Fitting a minibinder to a DUF2760 domain protein

A phenylalanine on a loop is the lone aromatic residue in this site on a DUF2760 domain-containing protein. Around it lie helices that mix alanines, valines and leucine with charged side chains. Our binder is a helical protein of 67 residues. All structures and binding effects here are computed predictions, and none is an experimental measurement.

Target: MGRLGTALTLFFKILFNRETAEKAQAVLLLPAAGEAPAPTTKPEPPKPAEPPKPAVPRGVDALVLLAALQREARFLDLFQEDLSSFADAQIGAAVRDVHRDTKATLERIFGIERLRDEEEGTSIAVPAGFNPLELRLVGSVGATPPETARLVHAGWRATKCELPKWNGQPEAAKILAPAEAEV

Starting binder: SAEQRYRDKRAEATRLMEQNAARGDFEGAYKLAMLQYRLSLDPRLRPYLAGKAEHYRRLWIAQLAAQ

Predicted structure:
């Protein structure tokens, strides 16, 4: 039985016997027997330079959002379509699913809710020092803000912002949806 | 039910295309089938609409050839 036959026998024992494989692995992890570790200090090899991170395209979050809206709701297909040659009933039937799916996608990502809880058309108080980013007065506003105003739009708030992760491929970052070809 | 919603949606899409086709407007029927196809994610409805679009495209071409 030559060294080749012994090597093959050991190889098959390791392959088909878990206990032998575990013992072989343990021996391979031990320092060499009977040799005291030399007290040598090898210089640690220089750490490999971390590869440059891919450049993040400006506005990638907006591209990711558009891609999600197209993937989940055909948003771009709708807003790039020339609807001028279709009847209102035809547009309504074709758009209904896009409307439902767009709403679901925006709700999932942003948790959209009304900014104001009051019913539109009702009078609301205008507190002193109100934040004009949250309440915009329209119409003829005198030198002093009025004490009340009629709520004409409740506004909108996002309660979260859970965008899908960007795939990290800068050369494809502006591809919002693949072309599709049938075979 | 999901099955009823599919049948109702297919029936609505078909009626709208047939309104164009009934008046000889095969171009309009084709364009509507393509619009509905592009705007749909439904895996059963998309092959149906693609088939309707091809059907009306052939009728439209034949209509042009007869002029």
């Amino acid at each position: 039985m030559g060294r080749l036959g012994t090597a093959l026998t050991l190889f098959f024992k390791i392959l088909f016997n878990r206990e032998t494989a575990e013992k072989a692995q343990a021996v391979l992890l031990l320092p060499a027997a009977g040799e005291a570790p030399a007290p040598t200090t090898k210089p640690e090899p220089p750490k490999p330079a971390e590869p440059p991170k891919p450049a993040v395209p400006r506005g990638v979050d907006a591209l990711v959002l558009l891609a999600a809206l197209q993937r989940e709701a055909r948003f771009l297909d709708l807003f790039q379509e020339d609807l001028s040659s279709f009847a209102d009933a035809q547009i309504g039937a074709a758009v209904r699913d896009v409307h439902r799916d767009t709403k679901a996608t925006l709700e999932r990502i942003f948790g959209i809710e009304r900014l104001r809880d009051e019913e539109e058309g009702t009078s609301i108080a205008v507190p002193a020092g109100f934040n004009p980013l949250e309440l915009r007065l329209v119409g003829s506003v005198g030198a002093t803000p009025p004490e009340t105003a009629r709520l004409v739009h409740a506004g909108w708030r996002a309660t979260k912002c859970e965008l899908p992760k960007w795939n990290g491929q800068p050369e494809a970052a502006k591809i919002l949806a693949p072309a599709e070809a049938e075979v | 039910s999901a099955e009823q919603r599919y049948r109702d949606k297919r029936a609505e899409a078909t009626r709208l295309m047939e309104q164009n086709a009934a008046r000889g407007d095969f171009e309009g029927a084709y364009k509507l089938a393509m619009l509905q196809y592009r705007l749909s994610l439904d895996p059963r409805l998309r092959p149906y609409l693609a088939g309707k679009a091809e059907h009306y495209r052939r009728l439209w071409i034949a209509q042009l050839a007869a002029q």

Each mutant is made from the template, the best design so far, and compared with it. Mutations are always in the binder.

Problem: The binder's K9, in helix 1, forms a salt bridge with the target's D97, and its loop residue S40 grazes the target's R74. Does K9->M with S40->K gain or lose predicted affinity?

Solution: It loses predicted affinity, and the model cannot place it confidently. Methionine cannot keep the salt bridge, and the new lysine may repel R74. Either could be responsible.

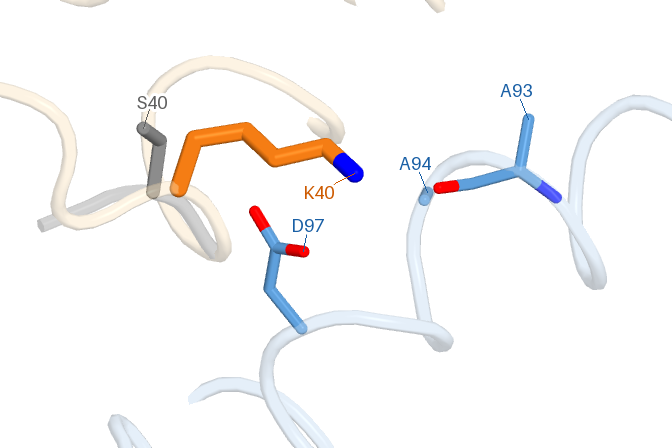
S40->K overlaid on the template's pose near target A93, A94 and D97, with the old side chain gray, the new one orange and target residues blue. These views use one predicted model apiece and draw its polar contacts as dashes; the text goes by what most predictions agree on, which may be fewer bonds.

Problem: In helix 2, L32 rests against the target's F86 and Q90, while R38 pairs with the target's E81. Estimate whether L32->I with R38->W improves, impairs or maintains binding.

Solution: It likely impairs binding severely, leaving no reliable pose. Tryptophan gives up the charge pairing, and isoleucine, which branches near the backbone, may pack differently. Their effects cannot be separated.

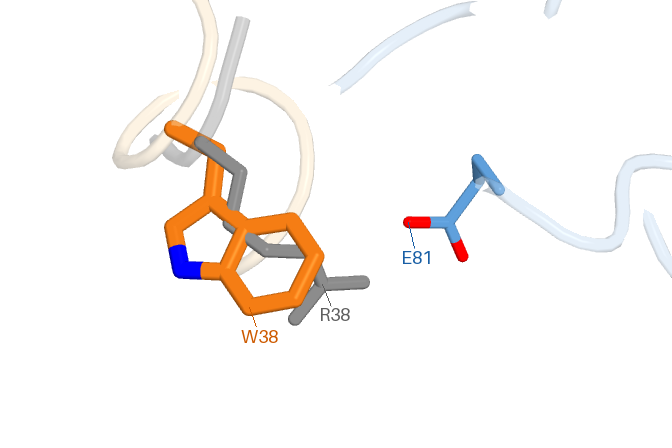
R38->W overlaid on the template's pose beside target E81.

Problem: A11, in helix 1, makes no consistent contact with the target. Does A11->R strengthen binding?

Solution: No, predicted binding stays about the same. The arginine finds no steady partner either, which probably explains why its charge makes so little difference.

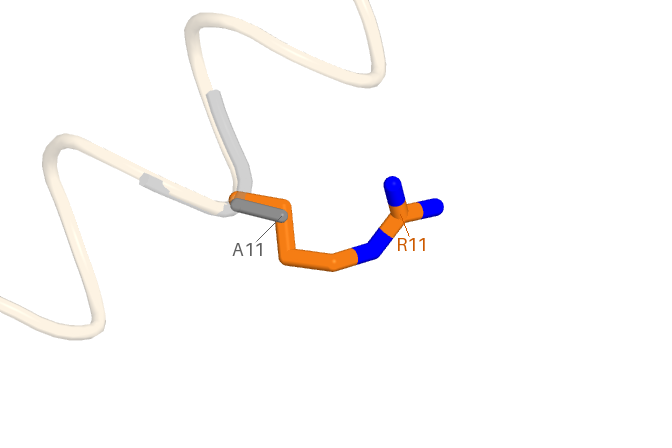
A11->R, with no target residue close enough to draw.

Problem: R46, in helix 3, forms a salt bridge with the target's E180 but also lies near the target's positive R74. How does R46->W rate?

Solution: Harmful, most likely, and its placement is uncertain. Losing the bridge, or having to fit a bulky ring, may outweigh any relief from repulsion.

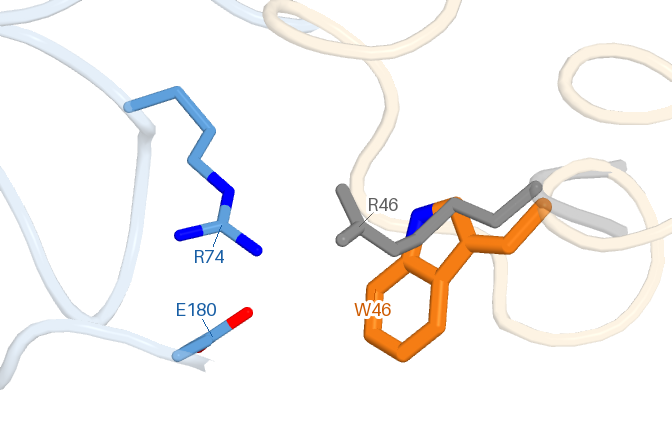
R46->W overlaid on the template's pose near target R74 and E180.

Problem: L16, in helix 1, only brushes the target's A89, Q90 and A93. Does L16->F gain or lose affinity?

Solution: Neither, by prediction. The larger ring does settle against all of those residues, so the contacts alone don't explain the result. The template keeps its leucine.

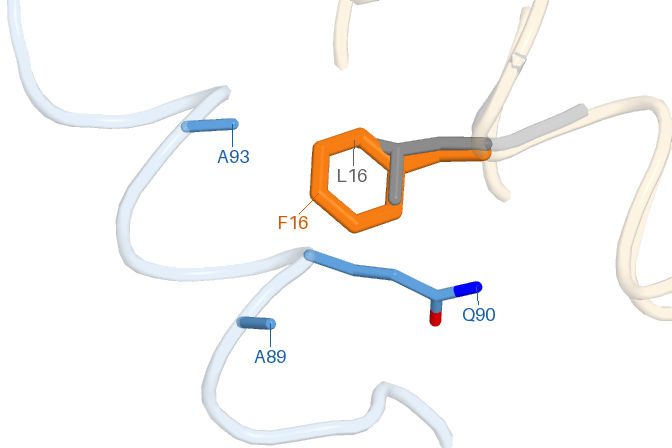
L16->F beside target A89, Q90 and A93.

Problem: L35, in helix 2, nestles among the target's E81, L83, F86 and A94. Would L35->E improve, impair or maintain binding?

Solution: It likely impairs binding badly, and no convincing pose emerges. A carboxylate is presumably costly to bury in this largely nonpolar pocket, especially beside the negative E81.

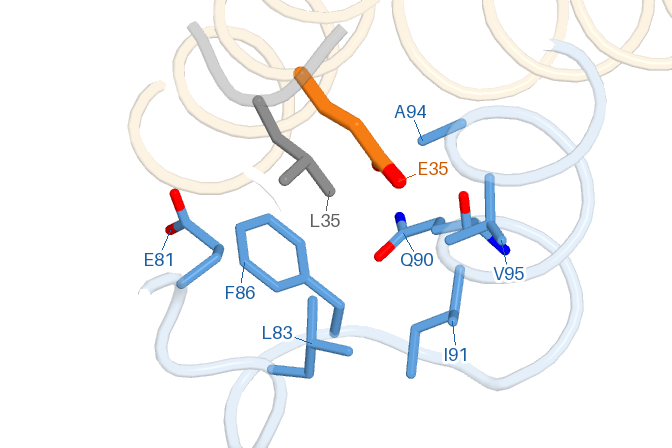
L35->E overlaid on the template's pose among target residues including E81, L83, F86 and A94.

Problem: L16 lightly touches the target's A89, Q90 and A93, and R38 bridges to its E81. Does L16->F with R38->K strengthen binding?

Solution: No, modelled binding is about the same. F16 packs as it did alone, and K38 keeps the salt bridge. Since L16->F was neutral by itself, either positive side chain seems to serve at 38. Neither mutation is kept.

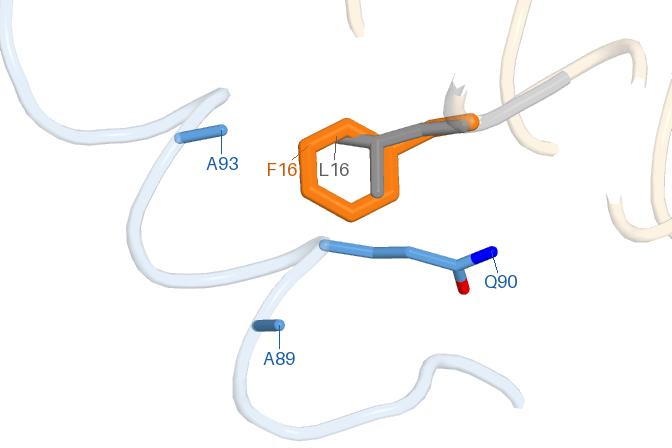
L16->F in the double mutant, beside target A89, Q90 and A93.

Problem: R5, in helix 1, sits near a like charge, the target's R100, and L35 occupies the pocket by the target's F86. How does R5->W with L35->I rate?

Solution: Harmful, most likely, with no dependable pose. Isoleucine is as greasy as leucine but shaped differently, so it may fit the pocket poorly. The tryptophan could also be at fault.

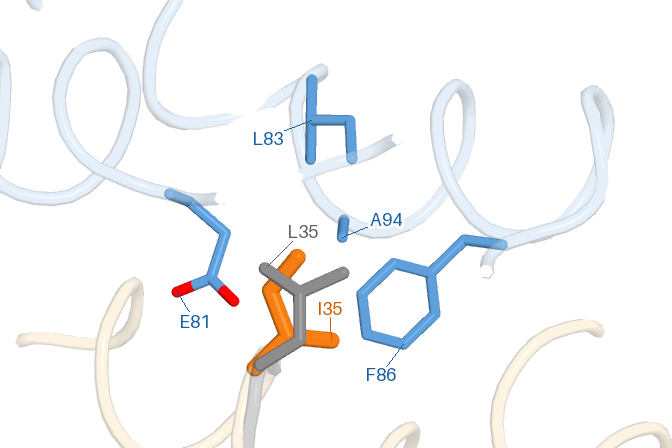
L35->I overlaid on the template's pose among target E81, L83, F86 and A94.

Problem: N20, in helix 1, hydrogen bonds to the target's Q90, and L35 lies against its L83 and F86. Does N20->H with L35->N gain or lose affinity?

Solution: It loses a great deal of predicted affinity and has no confident placement. Asparagine is short and polar, plausibly a poor filler for the pocket, while histidine may disturb the hydrogen bond.

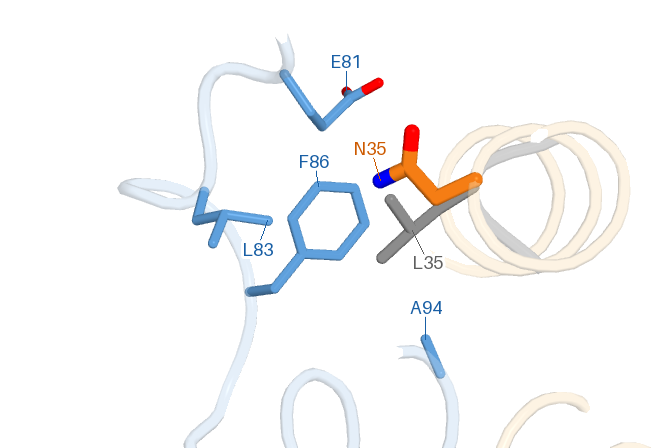
L35->N overlaid on the template's pose among target E81, L83, F86 and A94.

Problem: K31, in helix 2, leans on the target's F86, as does L35 a turn away. Estimate the effect of K31->M with L35->N.

Solution: It likely impairs binding severely, again without a trustworthy pose. This mutant shares L35->N with the previous one, which casts suspicion on the asparagine, though it is never tested alone.

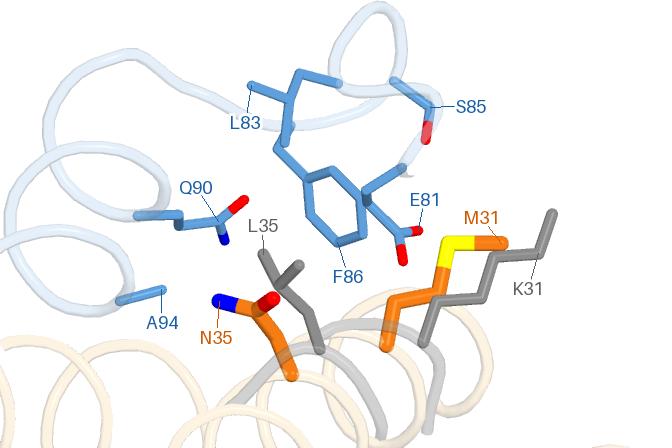
L35->N and K31->M overlaid on the template's pose near target E81, L83, F86, Q90 and A94.

Problem: E12, in helix 1, touches the target's A93 and pairs with its R96. L39, in helix 2, packs against the target's D77, L78, A94 and V98. Does E12->S with L39->H strengthen binding?

Solution: No, predicted binding gets much weaker, and the pose is unresolved. Serine gives up the salt bridge, and histidine brings a polar ring to a largely greasy spot. Both may contribute.

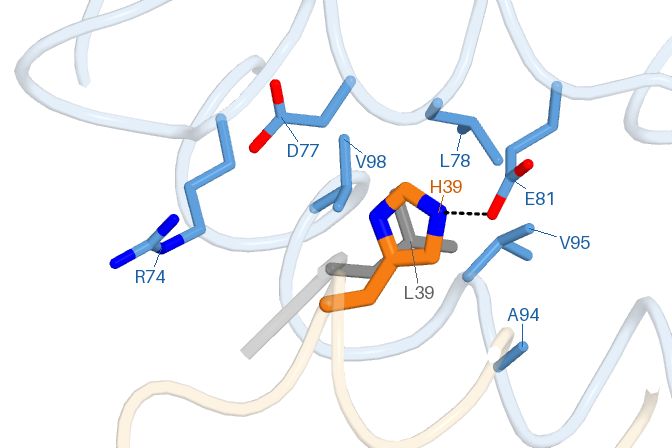
L39->H among target residues including D77, L78, A94 and V98.

Problem: N20 hydrogen bonds to the target's Q90, and L32 contacts both Q90 and F86. How does N20->D with L32->F rate?

Solution: Beneficial, most likely, and this mutant becomes the template. D20 keeps the hydrogen bond, F32 lies against F86 and Q90, and the binder shifts so that its L16 packs against the target's A89. Aspartate may accept the hydrogen bond more strongly, or the ring may offer a broader packing surface. Neither mutation can claim the credit alone.

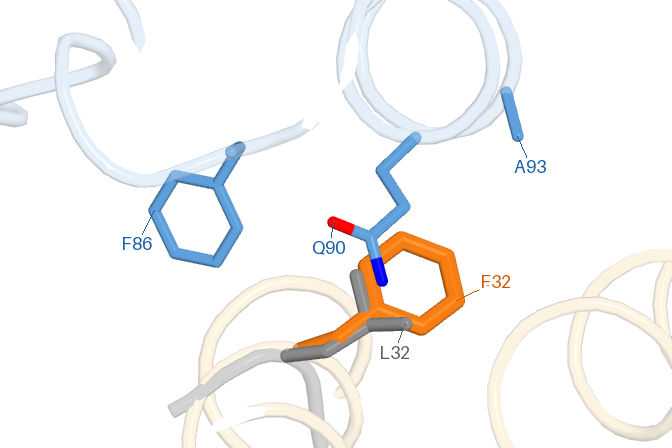
L32->F beside target F86, Q90 and A93.

Problem: In the new template, L35 still sits among the target's E81, L83, F86 and A94. Does L35->Q gain or lose affinity?

Solution: It loses predicted affinity. Glutamine hydrogen bonds to E81 and still touches F86 and A94, but lets go of L83. The pose shifts: the binder's F32 reaches the target's A93, while K31 leaves F86 and L39 leaves V98. A new hydrogen bond apparently cannot pay for the lost nonpolar packing.

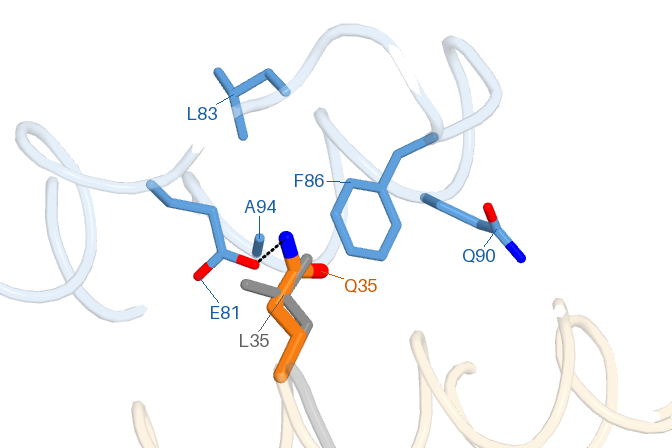
L35->Q among target E81, L83, F86, Q90 and A94.

Problem: R5 lies near the target's positive R100, and K31 rests on its F86. Would R5->M with K31->F improve, impair or maintain binding?

Solution: It likely impairs binding greatly, and the model finds no firm pose. A rigid ring may crowd F86 where flexible lysine fits, though the change at 5 could matter too. Removing an apparent charge repulsion is no guarantee of progress.

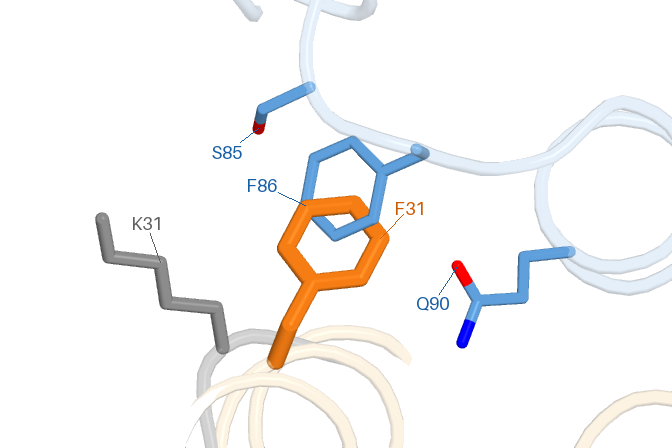
K31->F overlaid on the template's pose near target S85, F86 and Q90.

Problem: Q36, in helix 2, sits against the target's A94. Does Q36->F strengthen binding?

Solution: Yes, it strengthens predicted binding greatly and becomes the template. The ring covers both A93 and A94, and the pose shifts, taking the binder's F32 off the target's F86. Alanines are small and leave a low, nonpolar patch on a helix, which a flat ring probably covers better than a polar amide does.

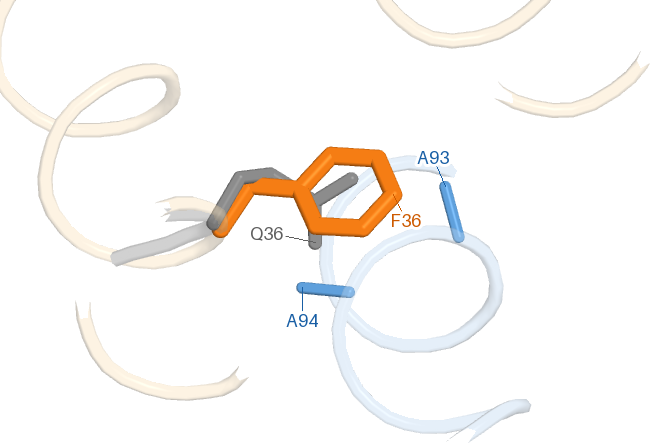
Q36->F against target A93 and A94.

Problem: F36 covers the target's A93 and A94, and L39 meets its D77, L78, A94 and V98. How does F36->E with L39->E rate?

Solution: Very harmful, most likely, with no credible pose. Both mutations put charge on a nonpolar surface, and E39 may also repel D77. Their shares of the loss are unknown.

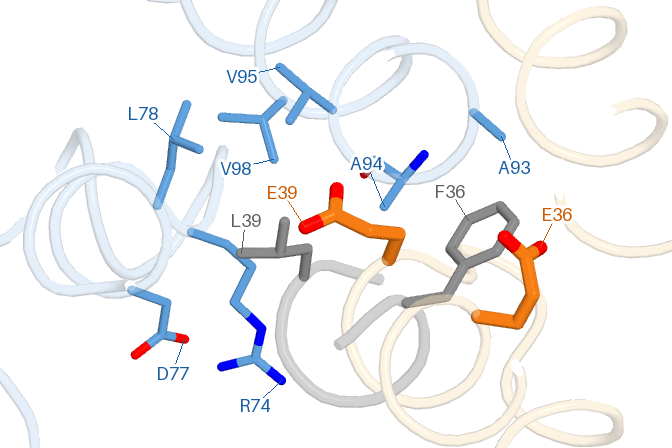
L39->E and F36->E overlaid on the template's pose near target D77, L78, A93, A94 and V98.

Problem: G28, in helix 2, skims the target's Q90, and L35 fills the pocket of E81, L83, F86 and A94. Does G28->S with L35->I gain or lose affinity?

Solution: It suffers a large predicted loss. S28 has no consistent target contact, and I35 keeps E81 and F86 but no longer reaches L83 or A94. This suggests that the pocket needs leucine's shape, although the serine may contribute.

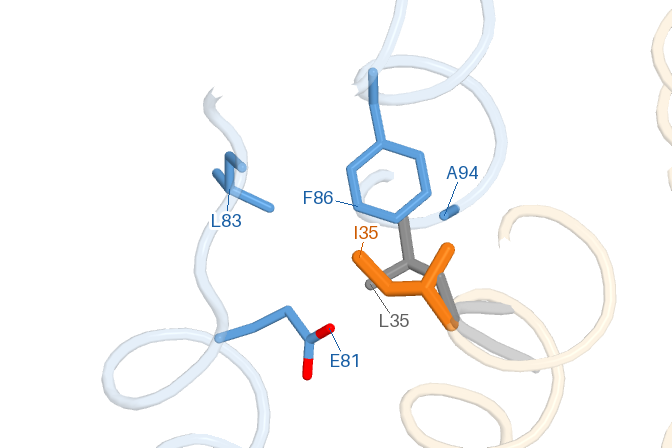
L35->I, with the old binder laid onto the new pose, among target E81, L83, F86 and A94.

Problem: E12 touches the target's A93 and bridges to its R96, while L39 tucks against its D77, L78, A94 and V98. Estimate the effect of E12->S with L39->Y.

Solution: It likely impairs binding severely, and the placement is unreliable. Tyrosine may be too bulky or too polar here. But E12->S also accompanied L39->H, so the missing salt bridge could explain both results.

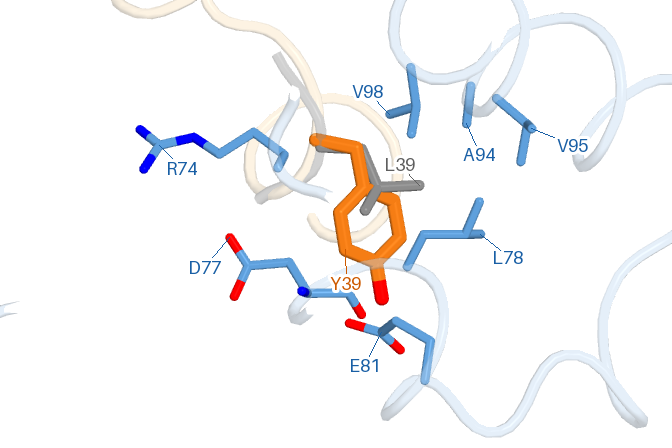
L39->Y overlaid on the template's pose among target residues including D77, L78, A94 and V98.

The best design carries N20->D, L32->F and Q36->F. It is predicted to bind far better than the starting binder, with a confidently modelled interface.

Final binder: SAEQRYRDKRAEATRLMEQDAARGDFEGAYKFAMLFYRLSLDPRLRPYLAGKAEHYRRLWIAQLAAQ

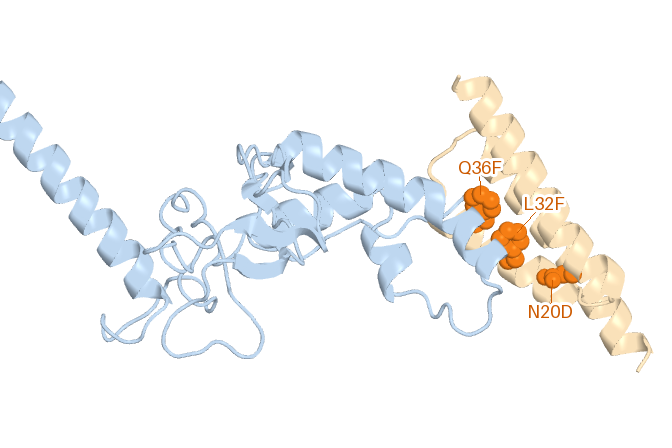
The final complex, with the target pale blue, the binder pale orange and the side chains that differ from the start as orange spheres.

What does this target want? The predictions favor a nonpolar face on the binder's helix 2. The clearest gain comes from phenylalanine at 36, over the target's A93 and A94. Leucine is favored at 35, among the target's E81, L83, F86 and A94, and at 39, against its D77, L78, A94 and V98, although 39 was only changed alongside other positions. F32, which ends up against the target's Q90 and A93, is favored together with D20, a hydrogen bond partner for Q90.

Around this core, the predictions favor keeping the charge pairs: binder K9 with target D97, binder E12 with target R96, and arginine or lysine at 38 with target E81. The evidence for these comes from double mutants, as does the case for leaving K31 on the target's F86.

The models argue against polar or charged side chains at 35, and probably against isoleucine there or glutamate at 36 and 39. Extra bulk is no general recipe either: it brings nothing at 11 or 16, and tryptophan at 46 is predicted to hurt. The ring that most clearly pays off is the one lying over the target's paired alanines.